The target is a response regulator transcription factor from Bacteroidota, possibly a single domain of it.

Target sequence: LQKILFSPEAKVKNIPRLTQREQEVLKLVSEGATTAVIAKQLFISPQTVETHRHNLMQKFRVSNSASLIKKAGEYGML

Starting nanobody, numbered sequentially along the chain: QVQLVESGGGLVQAGGSLRLSCAASGRTFLISAMGWFRQAQGKEREFVATIRLSDGATYYTNSVKGRFTISRDDATNTVYLQMNSLKPEDTAIYYCAATLFAGRGMLLSQEGYLYWGQGTQVTVSS

Backbone model:
Amino acid sequence: LQKILFSPEAKVKNIPRLTQREQEVLKLVSEGATTAVIAKQLFISPQTVETHRHNLMQKFRVSNSASLIKKAGEYGML
Amino acid sequence: QVQLVESGGGLVQAGGSLRLSCAASGRTFLISAMGWFRQAQGKEREFVATIRLSDGATYYTNSVKGRFTISRDDATNTVYLQMNSLKPEDTAIYYCAATLFAGRGMLLSQEGYLYWGQGTQVTVSS
């Protein structure tokens, strides 16, 4: 499997490091969930969800959810 | 949070079979794929097999193709690894893993998997 270290896996390895909560929030954002839905599904406050969304946007260097989803797709996550 | 519990490991003679099970619980709606990795003593953990839950697509490392089959039970959030024609080099701790993301690059690499079981030992004797 050493040849797996080529371009596609380099994209995956360049993904920003995400906490567990950030990965969960990103997954749900990618499915179109609103902040209120995410908060209920993860048993956290909407304010906490917004903090995670903000941190995701900073880590992916984007300013909105549409760009976040597009960027995650470019990394091969989606 | 998602929890994964493996079972079915053990000692088997070369040429024999084992079936591993992995039951997922908790926020299982988050899971996009489940799979198996293994780690032999002194080696890095390596990909074995995975199944994407949305469409049932399966992926295997070359050394197990034709011998191992991954499957799932849709009703119970459980995946299975049927391991036939076992060889001594299959000896390892087998870990169940689950990923939130279905992208091809995430499915074959341990870095794509967020949730991990405790592992179950498989020992294949000559």

All structures and binding effects here are computed rather than measured, and they may be mistaken.

For the L114A variant, predicted affinity stays level with that of the parent, here the starting nanobody. In CDR3, L114 rests against target Q20 and Q23. Alanine gives up that packing, but its backbone hydrogen-bonds to Q20 and binder Y115 gains contact with the same residue, which may offset the loss. The parent keeps L114.

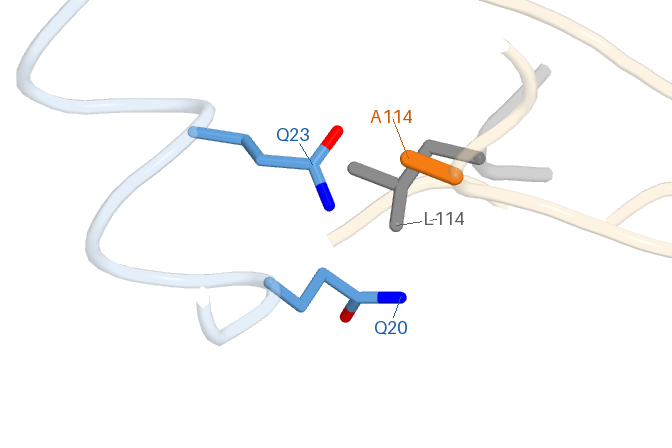
L114A beside target Q20 and Q23, with the old side chain in gray, the new one in orange and target residues in blue. Throughout, dashed lines are the polar contacts of just the one model drawn; some don't hold up in repeat predictions, and the text doesn't count them.

L30I/Y115W is likely a large setback. In the parent, L30 of CDR1 lies against target E24, L28 and L42, while Y115 of CDR3 hydrogen-bonds to target E24. The variant cannot be placed reliably on the target. Isoleucine branches closer to the backbone and tryptophan lacks the tyrosine hydroxyl, so either could disturb the fit around E24. Neither is kept.

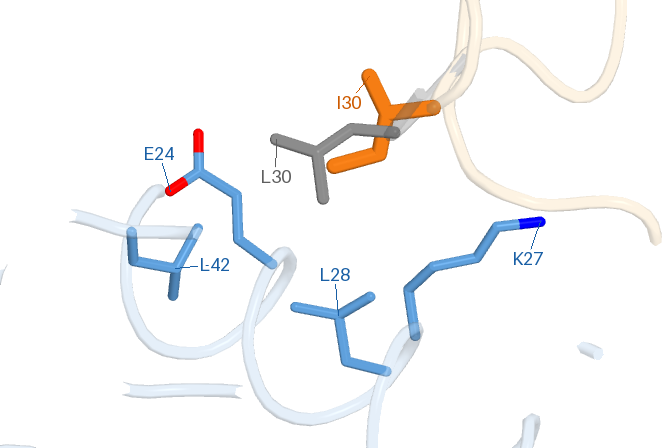
The L30I substitution with target E24, K27, L28 and L42.

Variant S32D gives a predicted loss of affinity. S32 in CDR1 hydrogen-bonds to target K27, and aspartate turns this into a salt bridge. However, it also puts a negative charge near target E31, and binder L30 loses contact with target L42. Repulsion plausibly outweighs the new ion pair, and the neutral serine stays.

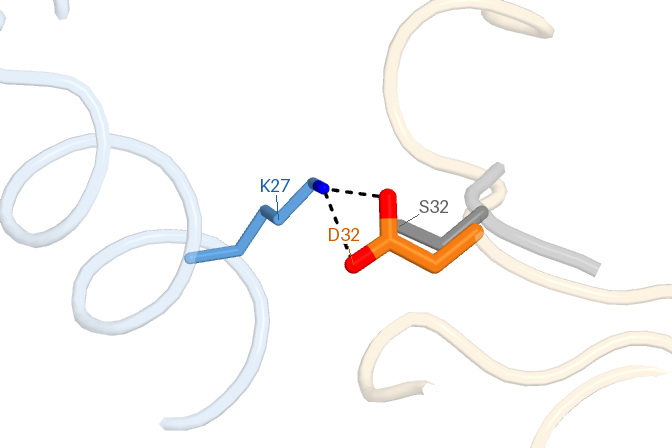
S32D next to target K27.

For the F29Q variant, modelled affinity holds steady. The CDR1 phenylalanine leans on target Q41, whereas glutamine finds no lasting partner. Binder R27 and L30 also lose their contacts with target L42. Since all this costs so little, the ring at position 29 seems dispensable, though the parent is unchanged.

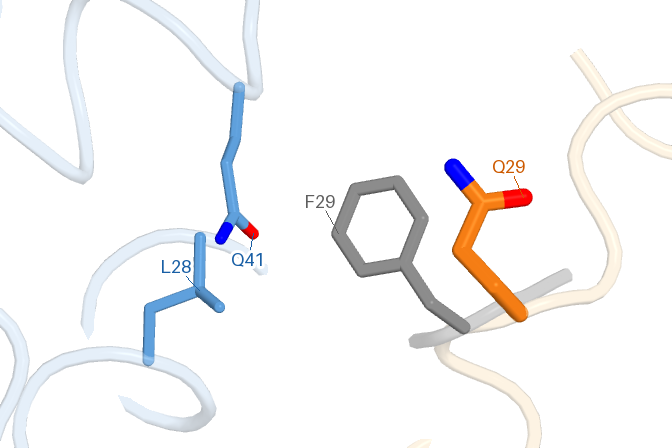
F29Q with target L28 and Q41.

With G105N, predicted affinity rises relative to the parent. This CDR3 position only grazes target V12 and G76, whether it holds glycine or asparagine, so the contacts do not explain the gain. One possibility is that replacing glycine makes the loop less flexible. The variant becomes the parent.

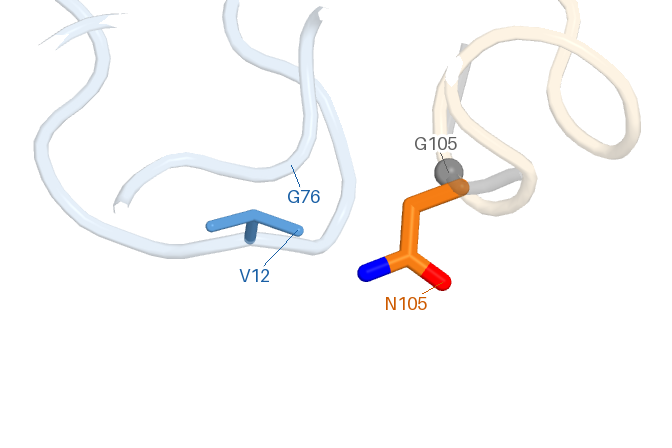
G105N near target V12 and G76.

L100Y is likely a major setback. L100 in CDR3 fits against target Q23, E24 and K27, polar residues whose side chains have carbon stretches that can cradle a leucine. With tyrosine there is no dependable model of the complex, perhaps because the longer, rigid ring does not fit. Leucine is retained.

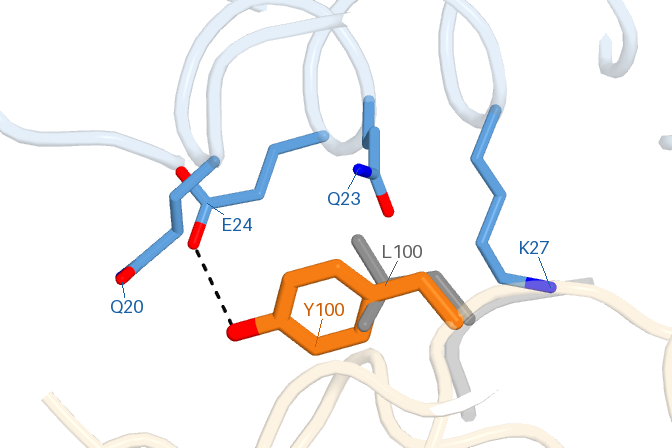
L100Y among target Q20, Q23, E24 and K27.

Variant G103R brings a large predicted loss of affinity and is dropped. In the parent, G103 of CDR3 makes backbone-to-backbone hydrogen bonds with M77 and L78 at the target's C terminus. Arginine lies against target G76 and L78 and hydrogen-bonds to the L78 backbone, but the pairing between the two main chains is gone. Glycine probably allows a close approach that side-chain contacts cannot replace.

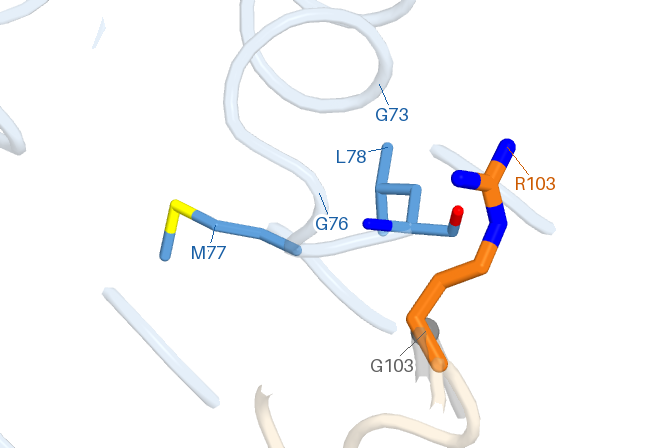
G103R alongside target G76, M77 and L78.

For the F101D variant, computed affinity declines steeply. F101 in CDR3 nestles among target Q23, L26, K27, M77 and L78, a largely hydrophobic pocket. Aspartate leaves the binder without a credible bound position, as might be expected when a small charged group that prefers water replaces an aromatic ring. The substitution is discarded.

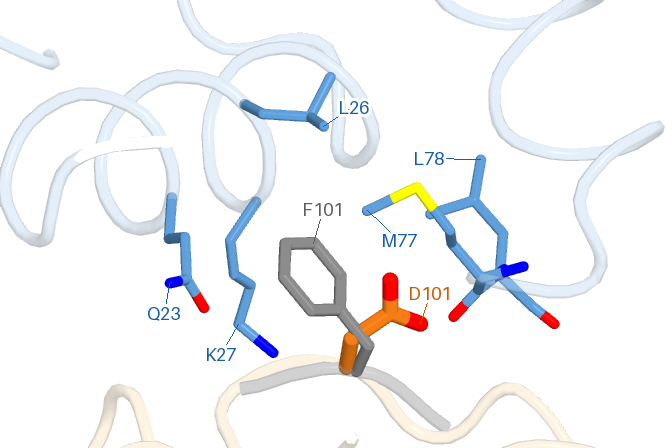
F101D laid onto the parent's pose, with target Q23, L26, K27, M77 and L78.

For the F101W variant, predicted affinity rises above the parent's. Tryptophan keeps the packing against target Q23, L26, K27, M77 and L78 and adds a hydrogen bond to Q23, while binder M106 gains contact with target V12. The indole appears to suit a greasy pocket with a polar edge, offering both a broad ring and an NH donor. F101W is carried forward with G105N.

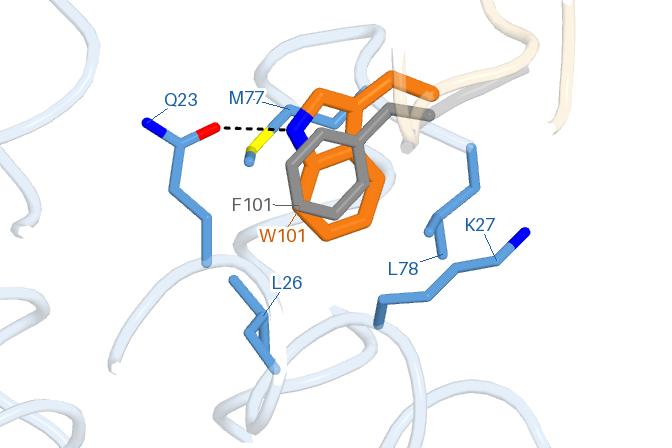
F101W among target Q23, L26, K27, M77 and L78.

L108I is likely a wash. L108 in CDR3 has no persistent contact with the target, and isoleucine merely brushes target P8. Exchanging similar side chains at the fringe of the interface seems to change little, and the parent keeps leucine.

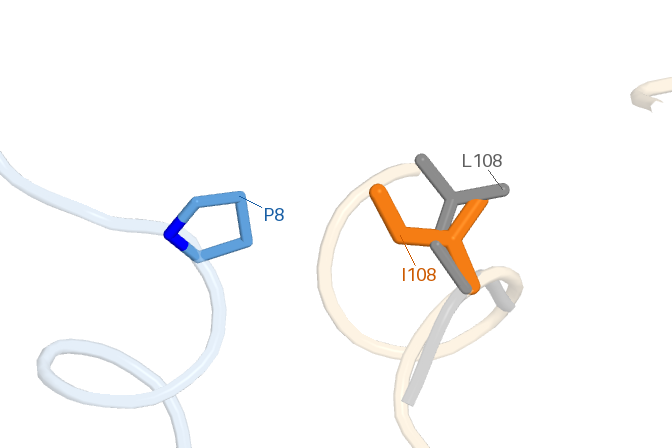
L108I near target P8.

Variant S109L comes out at predicted parity with the parent. The CDR3 serine just reaches target V12, whereas leucine settles against both E9 and V12 of the target. The added contact brings no evident benefit, so a larger footprint alone is apparently not enough. S109 stays.

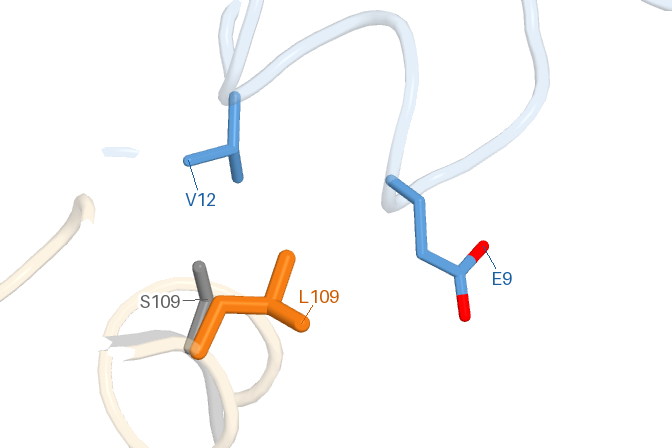
S109L with target E9 and V12.

For the G103D variant, modelled affinity drops sharply. The parent's glycine pairs its backbone with that of target M77, and with aspartate no reliable complex emerges. Both a positive and a negative side chain fare badly here, which points to limited space or backbone geometry more than to charge. Glycine remains.

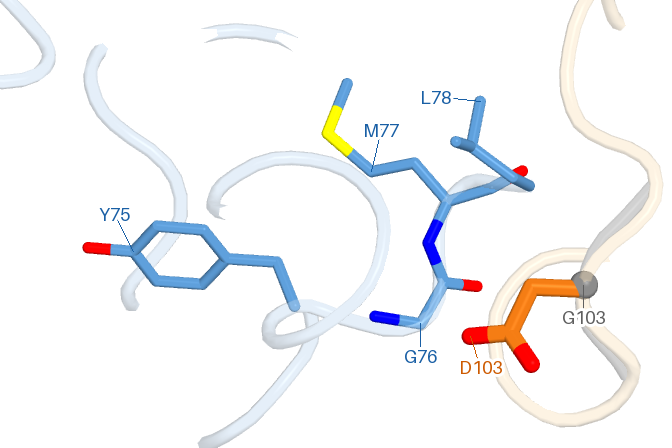
G103D laid onto the parent's pose, with target Y75, G76, M77 and L78.

With R27F/E111L, affinity for the target is predicted to rise. In CDR1, R27 lies against target L42 and F43 and hydrogen-bonds to the backbone of Q41 and L42, but its charge sits close to target R21. Phenylalanine keeps the packing and sheds both the hydrogen bonds and the like-charge pairing. In CDR3, E111 hardly reaches target V12, whereas leucine rests on V12 and K13. Binder N105 also gains contact with target K11, and binder L108 and S109 with target P8. Relief of repulsion, broader packing or both could account for the gain, and neither substitution can be credited alone. Both enter the parent.

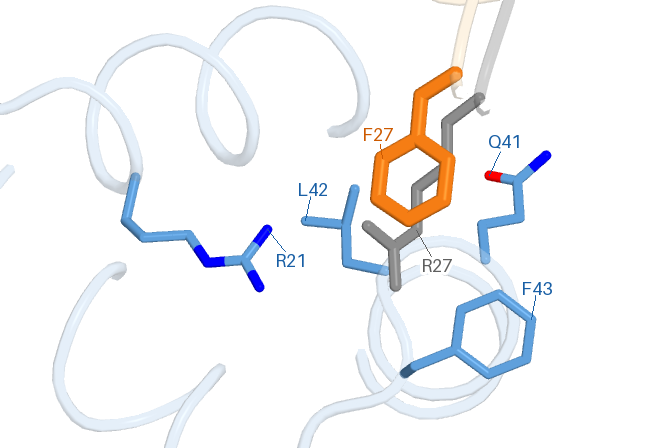
The R27F substitution with target R21, Q41, L42 and F43.

R104Y is likely to make little difference. R104 in CDR3 has only a glancing contact with target Q2, and tyrosine makes no stable contact at all. This side chain seems to contribute little despite being next to the sensitive binder G103. The parent is unchanged.

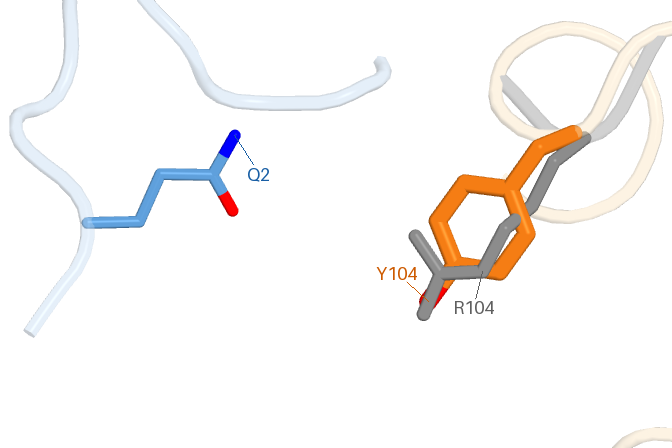
R104Y near target Q2.

Variant W101F/N105L shows a predicted loss of affinity. Returning to phenylalanine removes the hydrogen bond to target Q23 and the contact with target L78. Leucine at 105 keeps the asparagine's packing against target P8 and K11 and adds V12, while binder L30 picks up target L42. The earlier gain from F101W alone suggests that losing tryptophan is costly, although the effect of N105L is not isolated. Neither substitution is adopted.

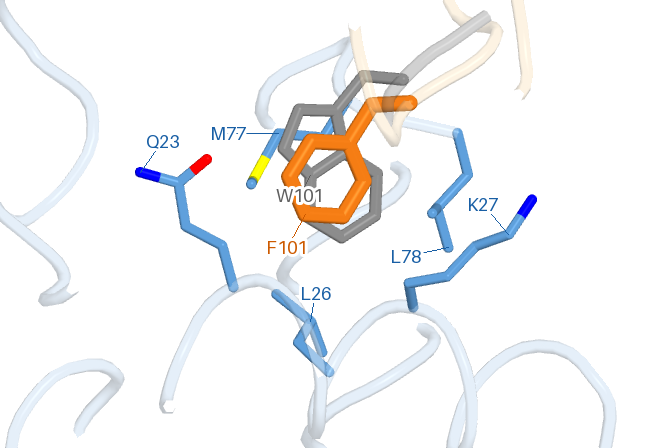
The W101F substitution with target Q23, L26, K27, M77 and L78.

For the L100G/W101S variant, computed affinity declines greatly. Together, these CDR3 residues of the parent cover target Q23, E24, L26, K27, M77 and L78, with hydrogen bonds from the L100 backbone to K27 and from W101 to Q23. Glycine and serine strip away most of that hydrophobic bulk, and no convincing bound arrangement remains. The pair probably forms the core of the interface, and the parent retains it.

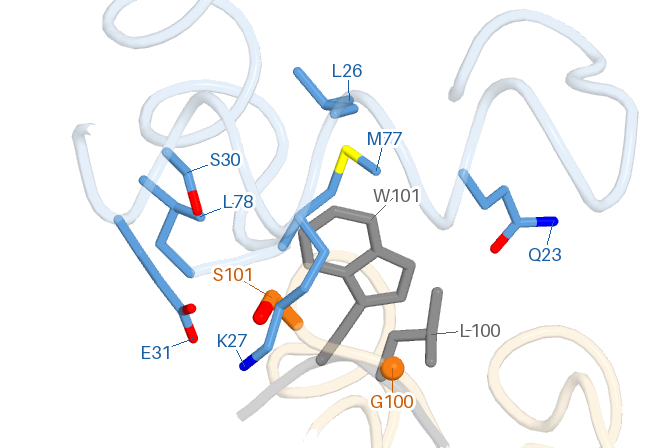
L100G/W101S laid onto the parent's pose, with target residues including Q23, L26, K27, M77 and L78.

For the R104K variant, predicted affinity stays level. Lysine preserves the positive charge but loses the arginine's faint contact with target Q2. As with tyrosine, the position appears tolerant but offers no gain, so R104 stays.

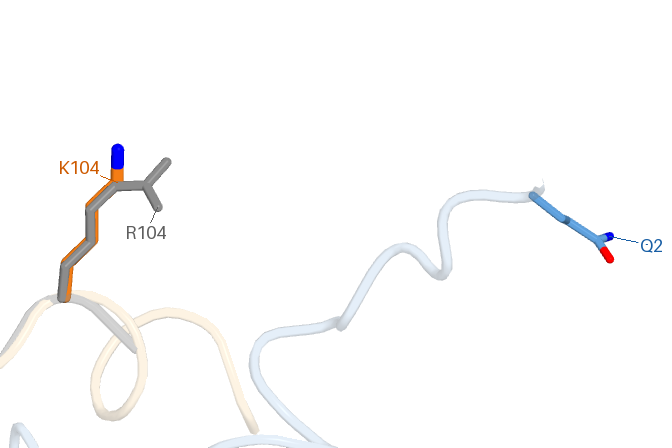
R104K near target Q2.

S32E is likely a severe setback and is not kept. The parent's serine hydrogen-bonds to target K27, while the glutamate variant has no trustworthy placement on the target. Both acids fare worse than serine despite the nearby lysine. Repulsion from target E31 may affect both, and glutamate's extra length may add crowding.

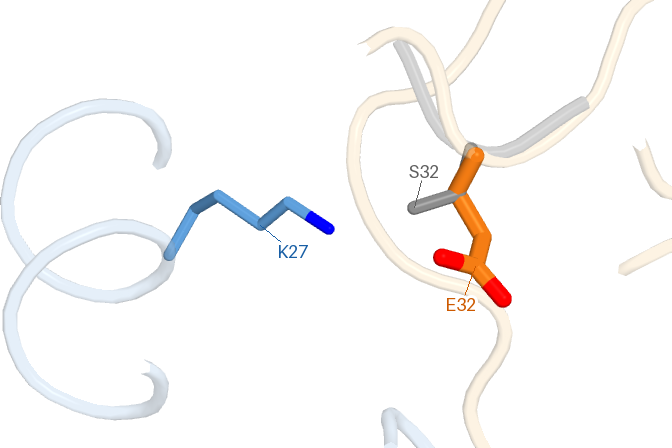
S32E laid onto the parent's pose, beside target K27.

The best design overall is R27F/F101W/G105N/E111L. It is predicted to bind far better than the starting nanobody, and its interface is modelled with confidence.

Final sequence: QVQLVESGGGLVQAGGSLRLSCAASGFTFLISAMGWFRQAQGKEREFVATIRLSDGATYYTNSVKGRFTISRDDATNTVYLQMNSLKPEDTAIYYCAATLWAGRNMLLSQLGYLYWGQGTQVTVSS

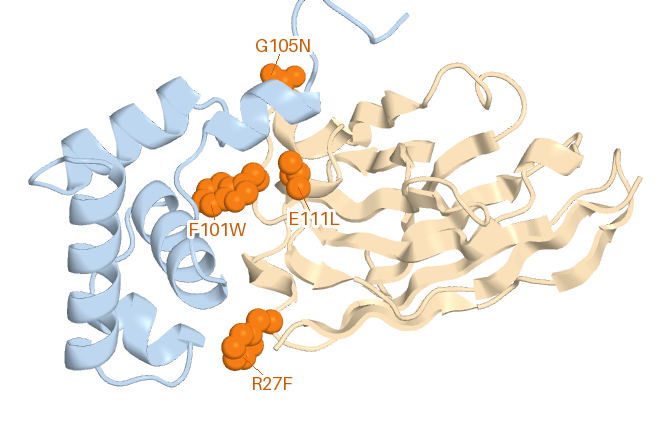
The whole final complex, with the target in pale blue, the binder in pale orange and the side chains that differ from the start as orange spheres.

Against this target, the predictions favor a hydrophobic CDR3 core beside a close backbone pairing. Binder position 100 suits leucine, lying across target Q23, E24 and K27. Position 101 calls for a large aromatic against target L26, M77 and L78, preferably tryptophan, which also hydrogen-bonds to Q23. The backbones of binder A102 and G103 pair with target M77, and glycine is strongly preferred at 103 over either charged residue tried.

Around that core, the favored binder has a small neutral hydrogen-bonding residue at 32 facing target K27, keeps L30 and Y115 against target E24, and carries asparagine at 105, with M106 resting on target V12, I15 and M77. Hydrophobic residues at 27 and 111 are favored as a pair, the first meeting target L42 and F43 and the second V12 and K13. Binder positions 29, 104, 108, 109 and 114 accept the substitutions tried without clear gain. The predictions argue against acids at 32, tyrosine at 100, aspartate at 101, shrinking 100 and 101 together, charged side chains at 103, and the combination L30I/Y115W.